The starting design is an 87-residue minibinder aimed at a WLM domain-containing protein from rosids. It lays one β-strand along the edge of a target sheet and rests a helix beside it, while a second strand reaches toward a cluster of target histidines. Every structure and outcome described here is a computational prediction, and none has been tested in the lab.

Target sequence: MFWKIKVLKRKPGEKEAKKISEKIAKQVQPIMPKHKWRFKLLSEFYSNNPAFLGLTVGAGIHVKLRLRRPNRDWDFYPFDQVLDPMLHELCHNAHGPHNASFYKLWDELRKVHFHSFR

Starting design: MSELERVIRRMSLEDLRQLRDDLRNMIEELERRGEIGLKINIDIVAYPPGSNREVYVYASLDYAEQKRQLRRLRELVREKEEEERRQ

Structure prediction before any mutation:
């Protein structure tokens, strides 16, 4: 379960960033007890490199998610494009390497949480 | 050369500093809590332009590996800072 959300305070749109982060946490809340998955902190990730969508450091403690497009601080990604990397990070609680079982679980989570991803 | 090393060598100075700080803070938190037996995961996920496939790098580091990786990141940050001063 997430018990703390931190967003970037030095960037404009802190309120929108917080709203998106809370929506993500709420969306994934139902699956976390079923898998006994726990995270203590969800925080906003920012990088000028558009190829980096997420960066996670922690043993199930801390997830960092990119919420806004690089160099465009008011241009937040669509919710689904933030949710998918979040589901990816949740899968690492069950599978370390990006193997067949990892991708199978990720696909299962997508089907439950993204009706539009089919 | 490991896949993690290959990726971090190509990271910007800002990104390297962020990774260094995040790793340091996590190591210190686990030390404070007496949980140095836990592994720290570094996971870099990207969707390269013009591709529908993700590029992933995953590393799971025990305590000794965490300390070595932090030293390496500090070295890379110093190297990158030196390069940018020359420009």
């Amino acid at each position: 379960m997430f018990w703390k959300i931190k967003v970037l305070k030095r960037k404009p749109g802190e309120k929108e960033a917080k709203k998106i982060s809370e929506k993500i946490a709420k969306q994934v809340q139902p699956i976390m007890p079923k898998h006994k998955w726990r995270f203590k902190l969800l925080s906003e990730f920012y990088s000028n490199n558009p190829a980096f969508l997420g960066l996670t450091v922690g043993a199930g403690i801390h997830v960092k998610l990119r919420l806004r497009r690089p160099n465009r601080d008011w241009d937040f990604y669509p919710f689904d494009q933030v949710l998918d990397p979040m589901l990816h990070e949740l899968c690492h609680n069950a599978h370390g390497p990006h193997n067949a079982s990892f991708y199978k679980l990720w696909d299962e989570l997508r089907k439950v949480h993204f009706h539009s991803f089919r | 050369m490991s896949e993690l090393e290959r990726v971090i060598r190509r990271m910007s100075l800002e990104d390297l500093r962020q990774l260094r700080d995040d790793l340091r803070n996590m190591i210190e938190e686990l030390e404070r809590r007496g949980e140095i037996g836990l592994k720290i995961n570094i996971d870099i996920v990207a969707y390269p332009p013009g591709s529908n496939r993700e590029v992933y790098v995953y590393a799971s580091l025990d305590y000794a590996e965490q300390k070595r990786q932090l030293r390496r990141l500090r070295e890379l940050v110093r190297e990158k800072e030196e390069e940018e001063r020359r420009q």

In the binder's first strand, Asn41, Asp43 and Val45 pair their backbones with the target's Gly58, Thr56, Gly54 and Leu53. The side chain of Asp43 also hydrogen-bonds to the target's His88 and His92. From the binder's second helix, Leu19 and Leu23 cover the target's Leu55 and Val57, and Asp22 forms a salt bridge with its Lys64. Each variant is made from, and compared with, the best design so far, the incumbent. Substitutions always refer to the binder.

L38W seems to diminish predicted affinity. Leu38 sits in the loop before the binder's first strand and only grazes the target's Ala59. With tryptophan there, the complex cannot be modelled with confidence. The loop may have no room for such a large ring, though that is an inference. The starting design remains the incumbent.

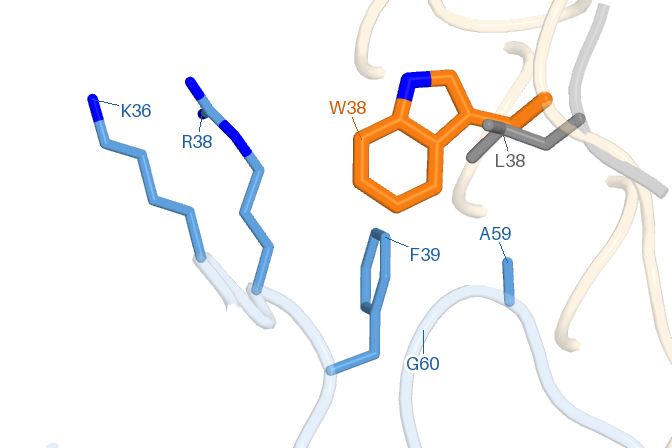
L38W near the target's Arg38, Phe39 and Ala59, with the old side chain in gray, the new one in orange and target residues in blue. Dashes in these pictures mark polar contacts in a single prediction; the text counts only contacts that most of the models share.

V45F+A46K+Y56M is likely a wash for predicted binding. In the first strand, Phe45 reaches the target's Pro85 and His88 but loses the backbone bond to Gly54, while Lys46 stays as peripheral as the alanine was. In the second strand, Met56 trades the tyrosine's contacts with the target's His88, His98 and Trp106 for Phe52. Gains and losses may cancel, and none of these substitutions is kept.

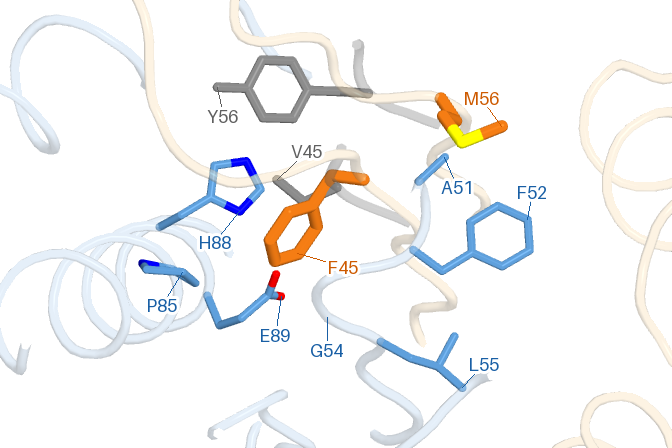
V45F and Y56M among the target's Phe52, Gly54, Pro85 and His88.

The predicted affinity conferred by D43N trails that of the incumbent. Asparagine is nearly the same shape as aspartate but uncharged, and it leaves no trustworthy binding arrangement. Removing a negative charge next to the target's Glu89 might have looked helpful. The result suggests instead that His88 and His92 favor a carboxylate as their hydrogen-bonding partner. Asp43 stays.

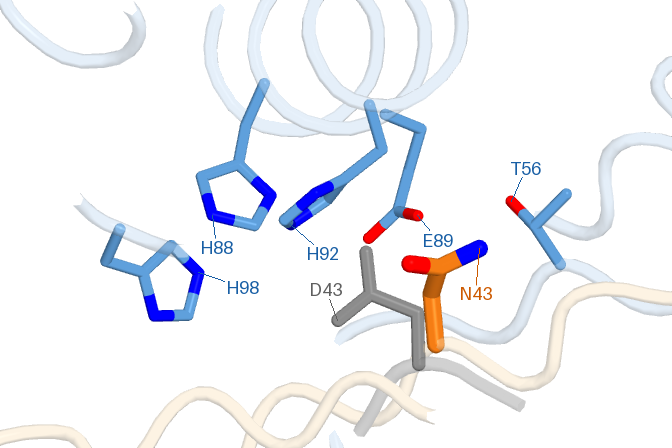
D43N beside the target's Thr56, His88, Glu89, His92 and His98.

The complex between the target and the M26E+E54R variant is predicted to bind about as tightly as the incumbent. On the second helix, Glu26 gives up methionine's contact with the target's Ile61, touches Val57 and hydrogen-bonds to His62. In the loop between the binder's strands, Arg54 turns a like-charge pairing with the target's Asp84 into a salt bridge, but also approaches its Arg110. One repulsion may simply replace another, and the pair is dropped.

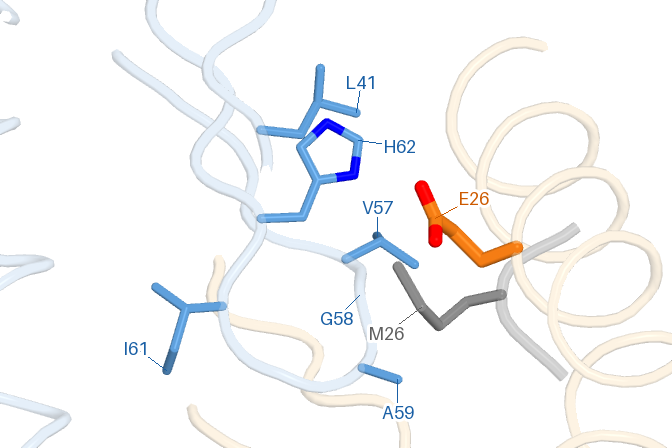
M26E facing the target's Val57, Gly58, Ile61 and His62.

D43E+A46V+S60R seems to enhance affinity in the prediction. Glu43 keeps the charge, the backbone pairing and the bonds to the target's His88 and His92, and with its extra methylene it also bonds to His98. Val46 remains marginal, and Arg60, on the second strand, just brushes the target's His92 and Gly96. The longer carboxylate is the most plausible contributor, although this variant alone cannot show that. All three substitutions enter the new incumbent.

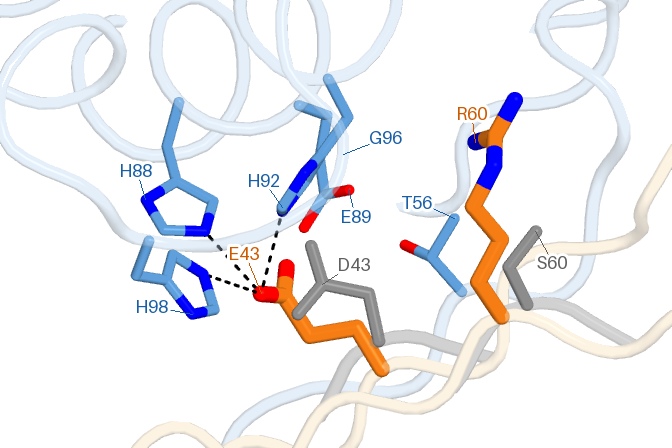
D43E and S60R near the target's His88, His92, Gly96 and His98.

R60K is likely a wash, with little change in computed affinity. Lysine keeps the positive charge but loses arginine's faint contact with the target's His92 and Gly96. That contact appears to be worth little, and the incumbent keeps Arg60.

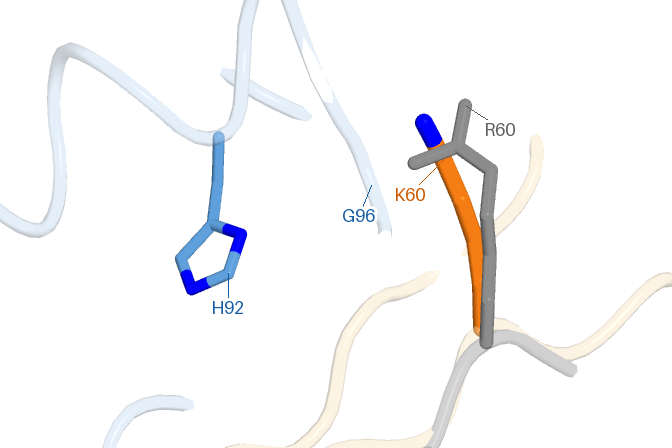
R60K near the target's His92 and Gly96.

The affinity conferred by E43Q is expected to fall short of the incumbent's. Glutamine has the reach of glutamate, yet the hydrogen bonds to the target's histidines give way to a complex too uncertain to interpret. As with D43N, swapping an acid for its amide hurts, which points to the charge itself. Glu43 is retained.

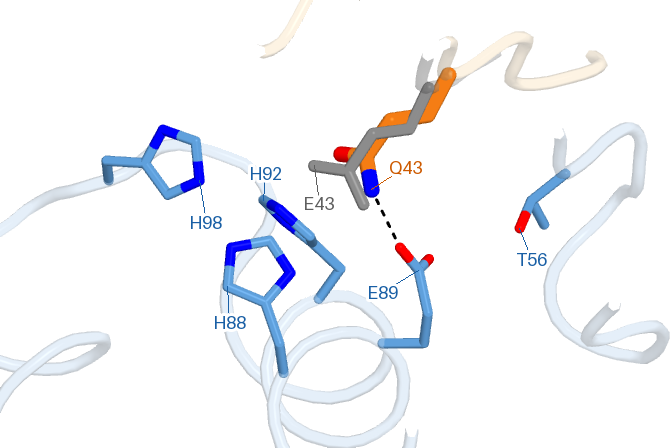
E43Q beside the target's His88, Glu89, His92 and His98.

The V45Y+Y47I variant is predicted to bind the target more tightly than the incumbent does. Tyr45 preserves valine's backbone bonds to the target's Leu53 and Gly54 and lies against the same residues. Ile47, just past the strand, keeps the backbone bond to the target's Ala51 and now nestles against it as well as Leu53. The binder's Val7 and Val46 also settle onto the target's Phe52. A snugger fit at this end of the strand may explain the gain, and both substitutions are carried forward.

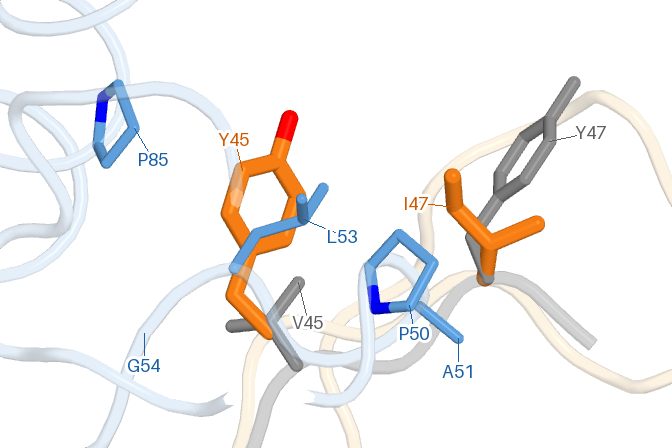
V45Y and Y47I along the target's Ala51, Leu53, Gly54 and Pro85.

E43Q+R60K seems to diminish predicted affinity sharply. In the incumbent, Glu43 engages the target's histidines and Arg60 now rests on its Gly96, but the variant has no reliable placement at all. R60K alone was neutral earlier and E43Q alone was harmful, so the missing carboxylate is the likelier cause. Neither is kept.

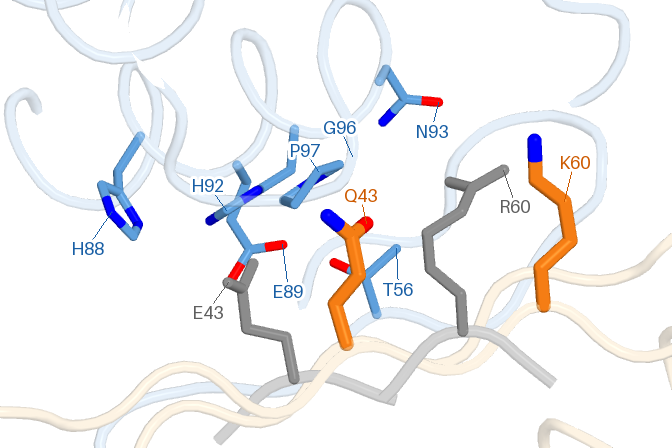
E43Q and R60K near the target's His88, His92 and Gly96.

M26Q+I47Y is likely an improvement in predicted binding. Gln26 stays against the target's Gly58 and exchanges Ile61 for Val57. Position 47 returns to tyrosine, holding on to the backbone bond with the target's Ala51 and the contact with Leu53. Elsewhere, the binder's Ser12 gains a hydrogen bond to the target's Asn48. Neither substitution can be credited separately, but the earlier gain evidently need not depend on keeping Ile47. This becomes the incumbent.

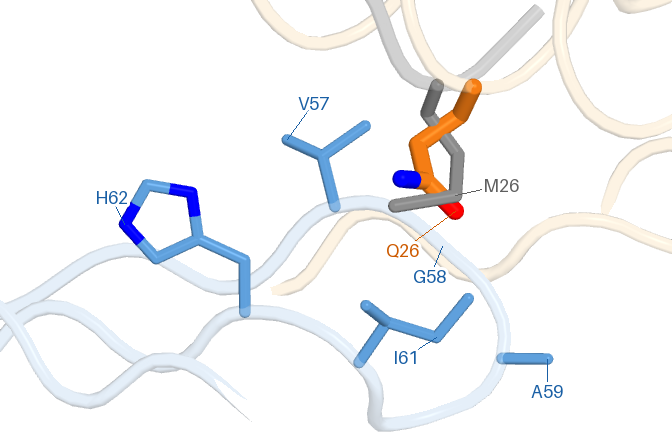
M26Q beside the target's Val57, Gly58 and Ile61.

The computed affinity conferred by E35R+P48G trails the incumbent's by a wide margin. Both positions lie in binder loops and make no lasting contact with the target, before or after, so the contacts do not explain the loss. One possibility is that replacing rigid proline with flexible glycine loosens the loop between the strands. The variant is set aside.

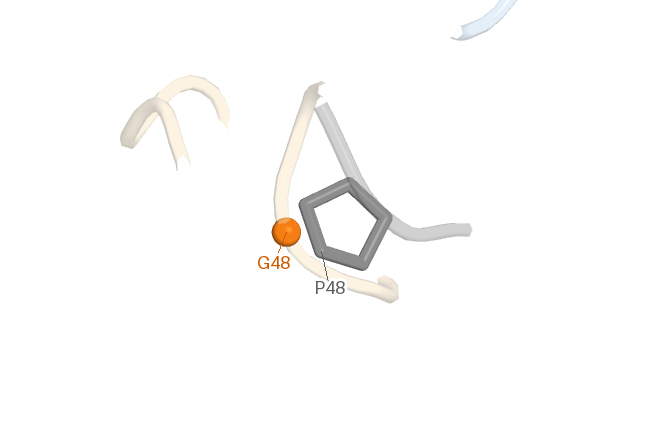
P48G, with the old binder laid onto the new pose and no target residue close enough to be drawn.

The complex with the E43D variant is predicted to be far weaker than the incumbent's. Aspartate still pairs its backbone with the target's Thr56 and bonds to His92, but it loses His88 and His98 and presses against the like-charged Glu89. The binder's Tyr58 also loses its hydrogen bond to the backbone of the target's Gly96. This single substitution shows that charge is not sufficient here, and reach appears to matter too. Glu43 stays.

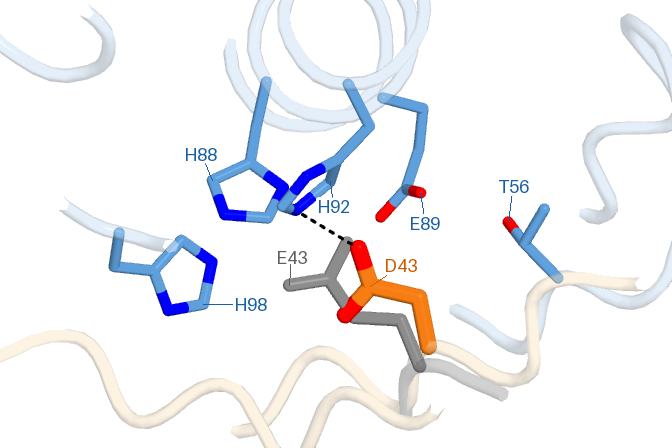
E43D among the target's His88, Glu89, His92 and His98.

L38G seems to enhance modelled affinity. Neither leucine nor glycine holds a contact with the target here, so the effect is presumably indirect. The binder's Arg10 gains a backbone hydrogen bond to the target's Asn49 and, along with Ile44, meets Phe52, while Asp15 and Gln18 give up some packing. A small, flexible residue may let the binder settle better, which would also fit the loss with tryptophan. Gly38 joins the incumbent.

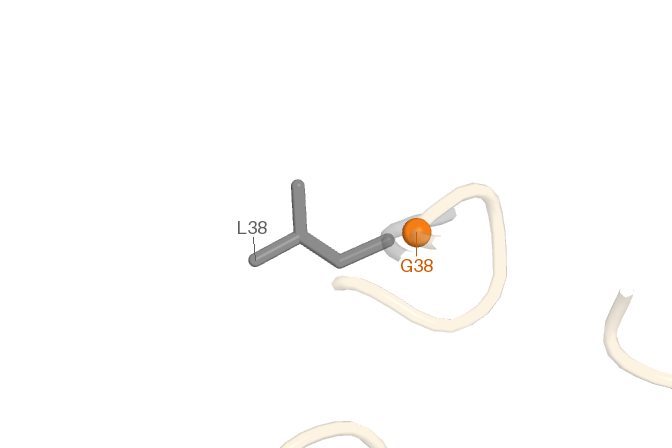
L38G, with no target residue close enough to be drawn.

I44F is likely a wash as far as predicted affinity goes. The larger ring in the first strand keeps isoleucine's contact with the target's Phe52 and adds Leu55. Meanwhile the binder's Gln18 loses its hydrogen bond to the backbone of the target's Tyr46, which may offset the extra packing. Ile44 is kept.

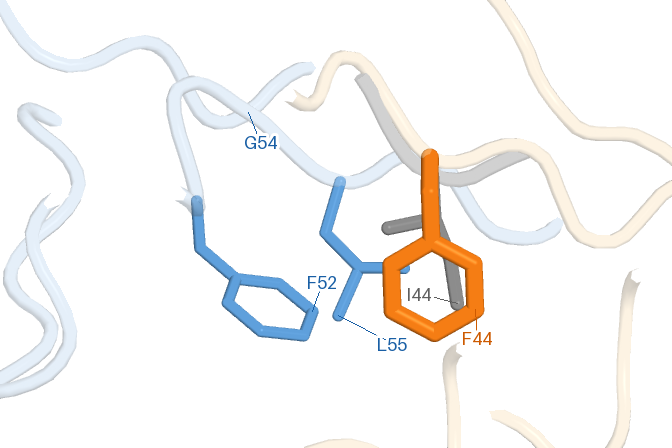
I44F next to the target's Phe52, Gly54 and Leu55.

The affinity conferred by L23F+I44L+Y47F is predicted to lag far behind the incumbent's. Phe23, on the second helix, sits more fully against the target's Val57, and Leu44 moves from Phe52 to Leu55. Phe47 loses the backbone bond to the target's Ala51 and now meets Pro85, His88 and Trp106. The binder's Arg10 also lets go of the target's Asn49 and Phe52. The new greasy contacts apparently fail to pay for a shifted pose, though no single substitution can be blamed. All three are discarded.

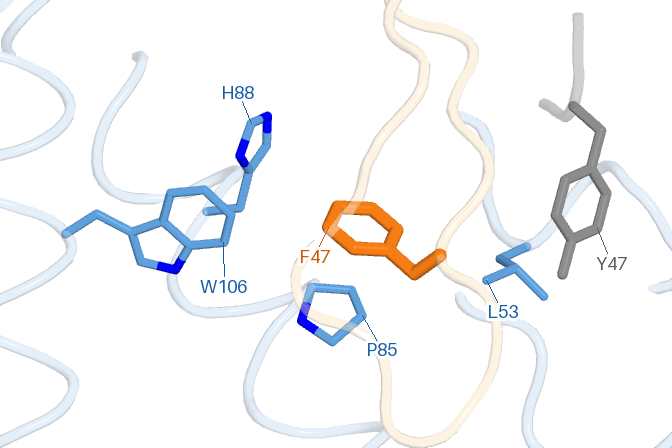
Y47F near the target's Leu53, Pro85, His88 and Trp106, with the old binder laid onto the new pose.

The I42P+E54D variant is expected to bind far less tightly than the incumbent. Beforehand, Ile42 only skims the target's Thr56 and Glu54 leans on its Leu53; afterward, no dependable complex emerges. Proline lacks a backbone NH and fits poorly in a β-strand, so placing it between Asn41 and Glu43 could disrupt their pairing with the target. The shorter Asp54 may contribute too. The incumbent stands.

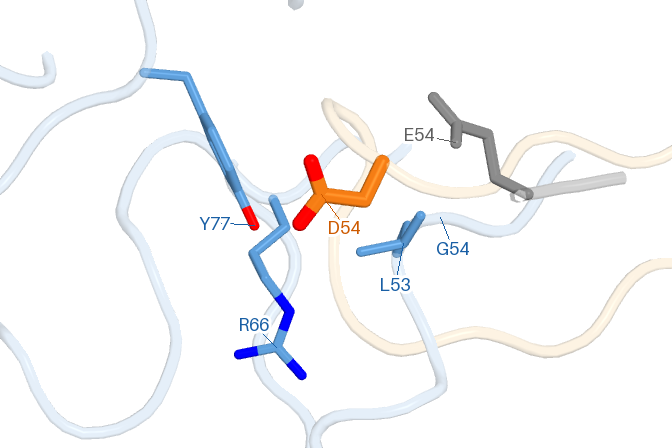
E54D near the target's Leu53, Gly54, Arg66 and Tyr77, with the variant laid onto the earlier design's pose.

The best design overall is the one reached with L38G, which differs from the start by M26Q+L38G+D43E+V45Y+A46V+S60R. Its interface is modelled with confidence, and it is predicted to bind far better than the starting design.

Final design: MSELERVIRRMSLEDLRQLRDDLRNQIEELERRGEIGGKINIEIYVYPPGSNREVYVYARLDYAEQKRQLRRLRELVREKEEEERRQ

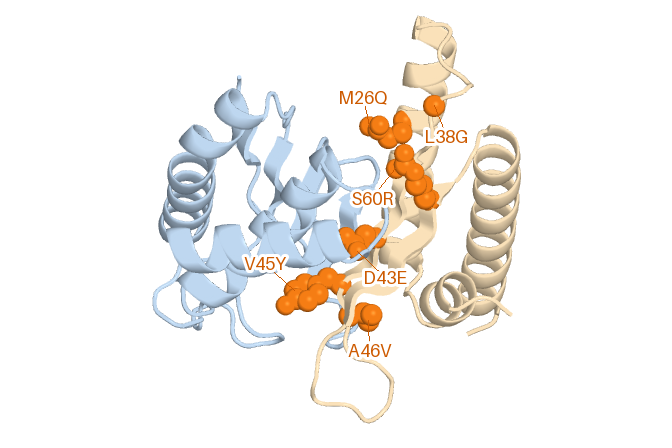
The final complex, with the target in pale blue, the binder in pale orange and the side chains that differ from the start as orange spheres.

For this target, the predictions favor a binder strand that pairs through positions 41, 43, 45 and 47 with the target's stretch from Ala51 to Gly58. The clearest preference is for glutamate at 43, which has both the charge and the length to engage the target's His88, His92 and His98. Hydrophobic or aromatic side chains suit the strand's other positions: isoleucine or phenylalanine at 44 and valine at 46 against the target's Phe52, and tyrosine at 45 and tyrosine or isoleucine at 47 against its Leu53.

Around that strand, the best design uses Tyr56 to cover the target's Pro85, His88 and Trp106, and Tyr58 to cover His92 and the Gly96 loop. Its second helix sets Leu19 on the target's Leu55, Gln26 on Val57 and Asp22 against Lys64. Most of these supporting residues were never varied alone, so their roles are less certain. Away from the contact surface, the predictions favor glycine at 38. They argue against tryptophan there, and against an amide or the shorter aspartate at 43. More tentatively, they also discourage putting proline into the pairing strand or replacing Pro48 with glycine.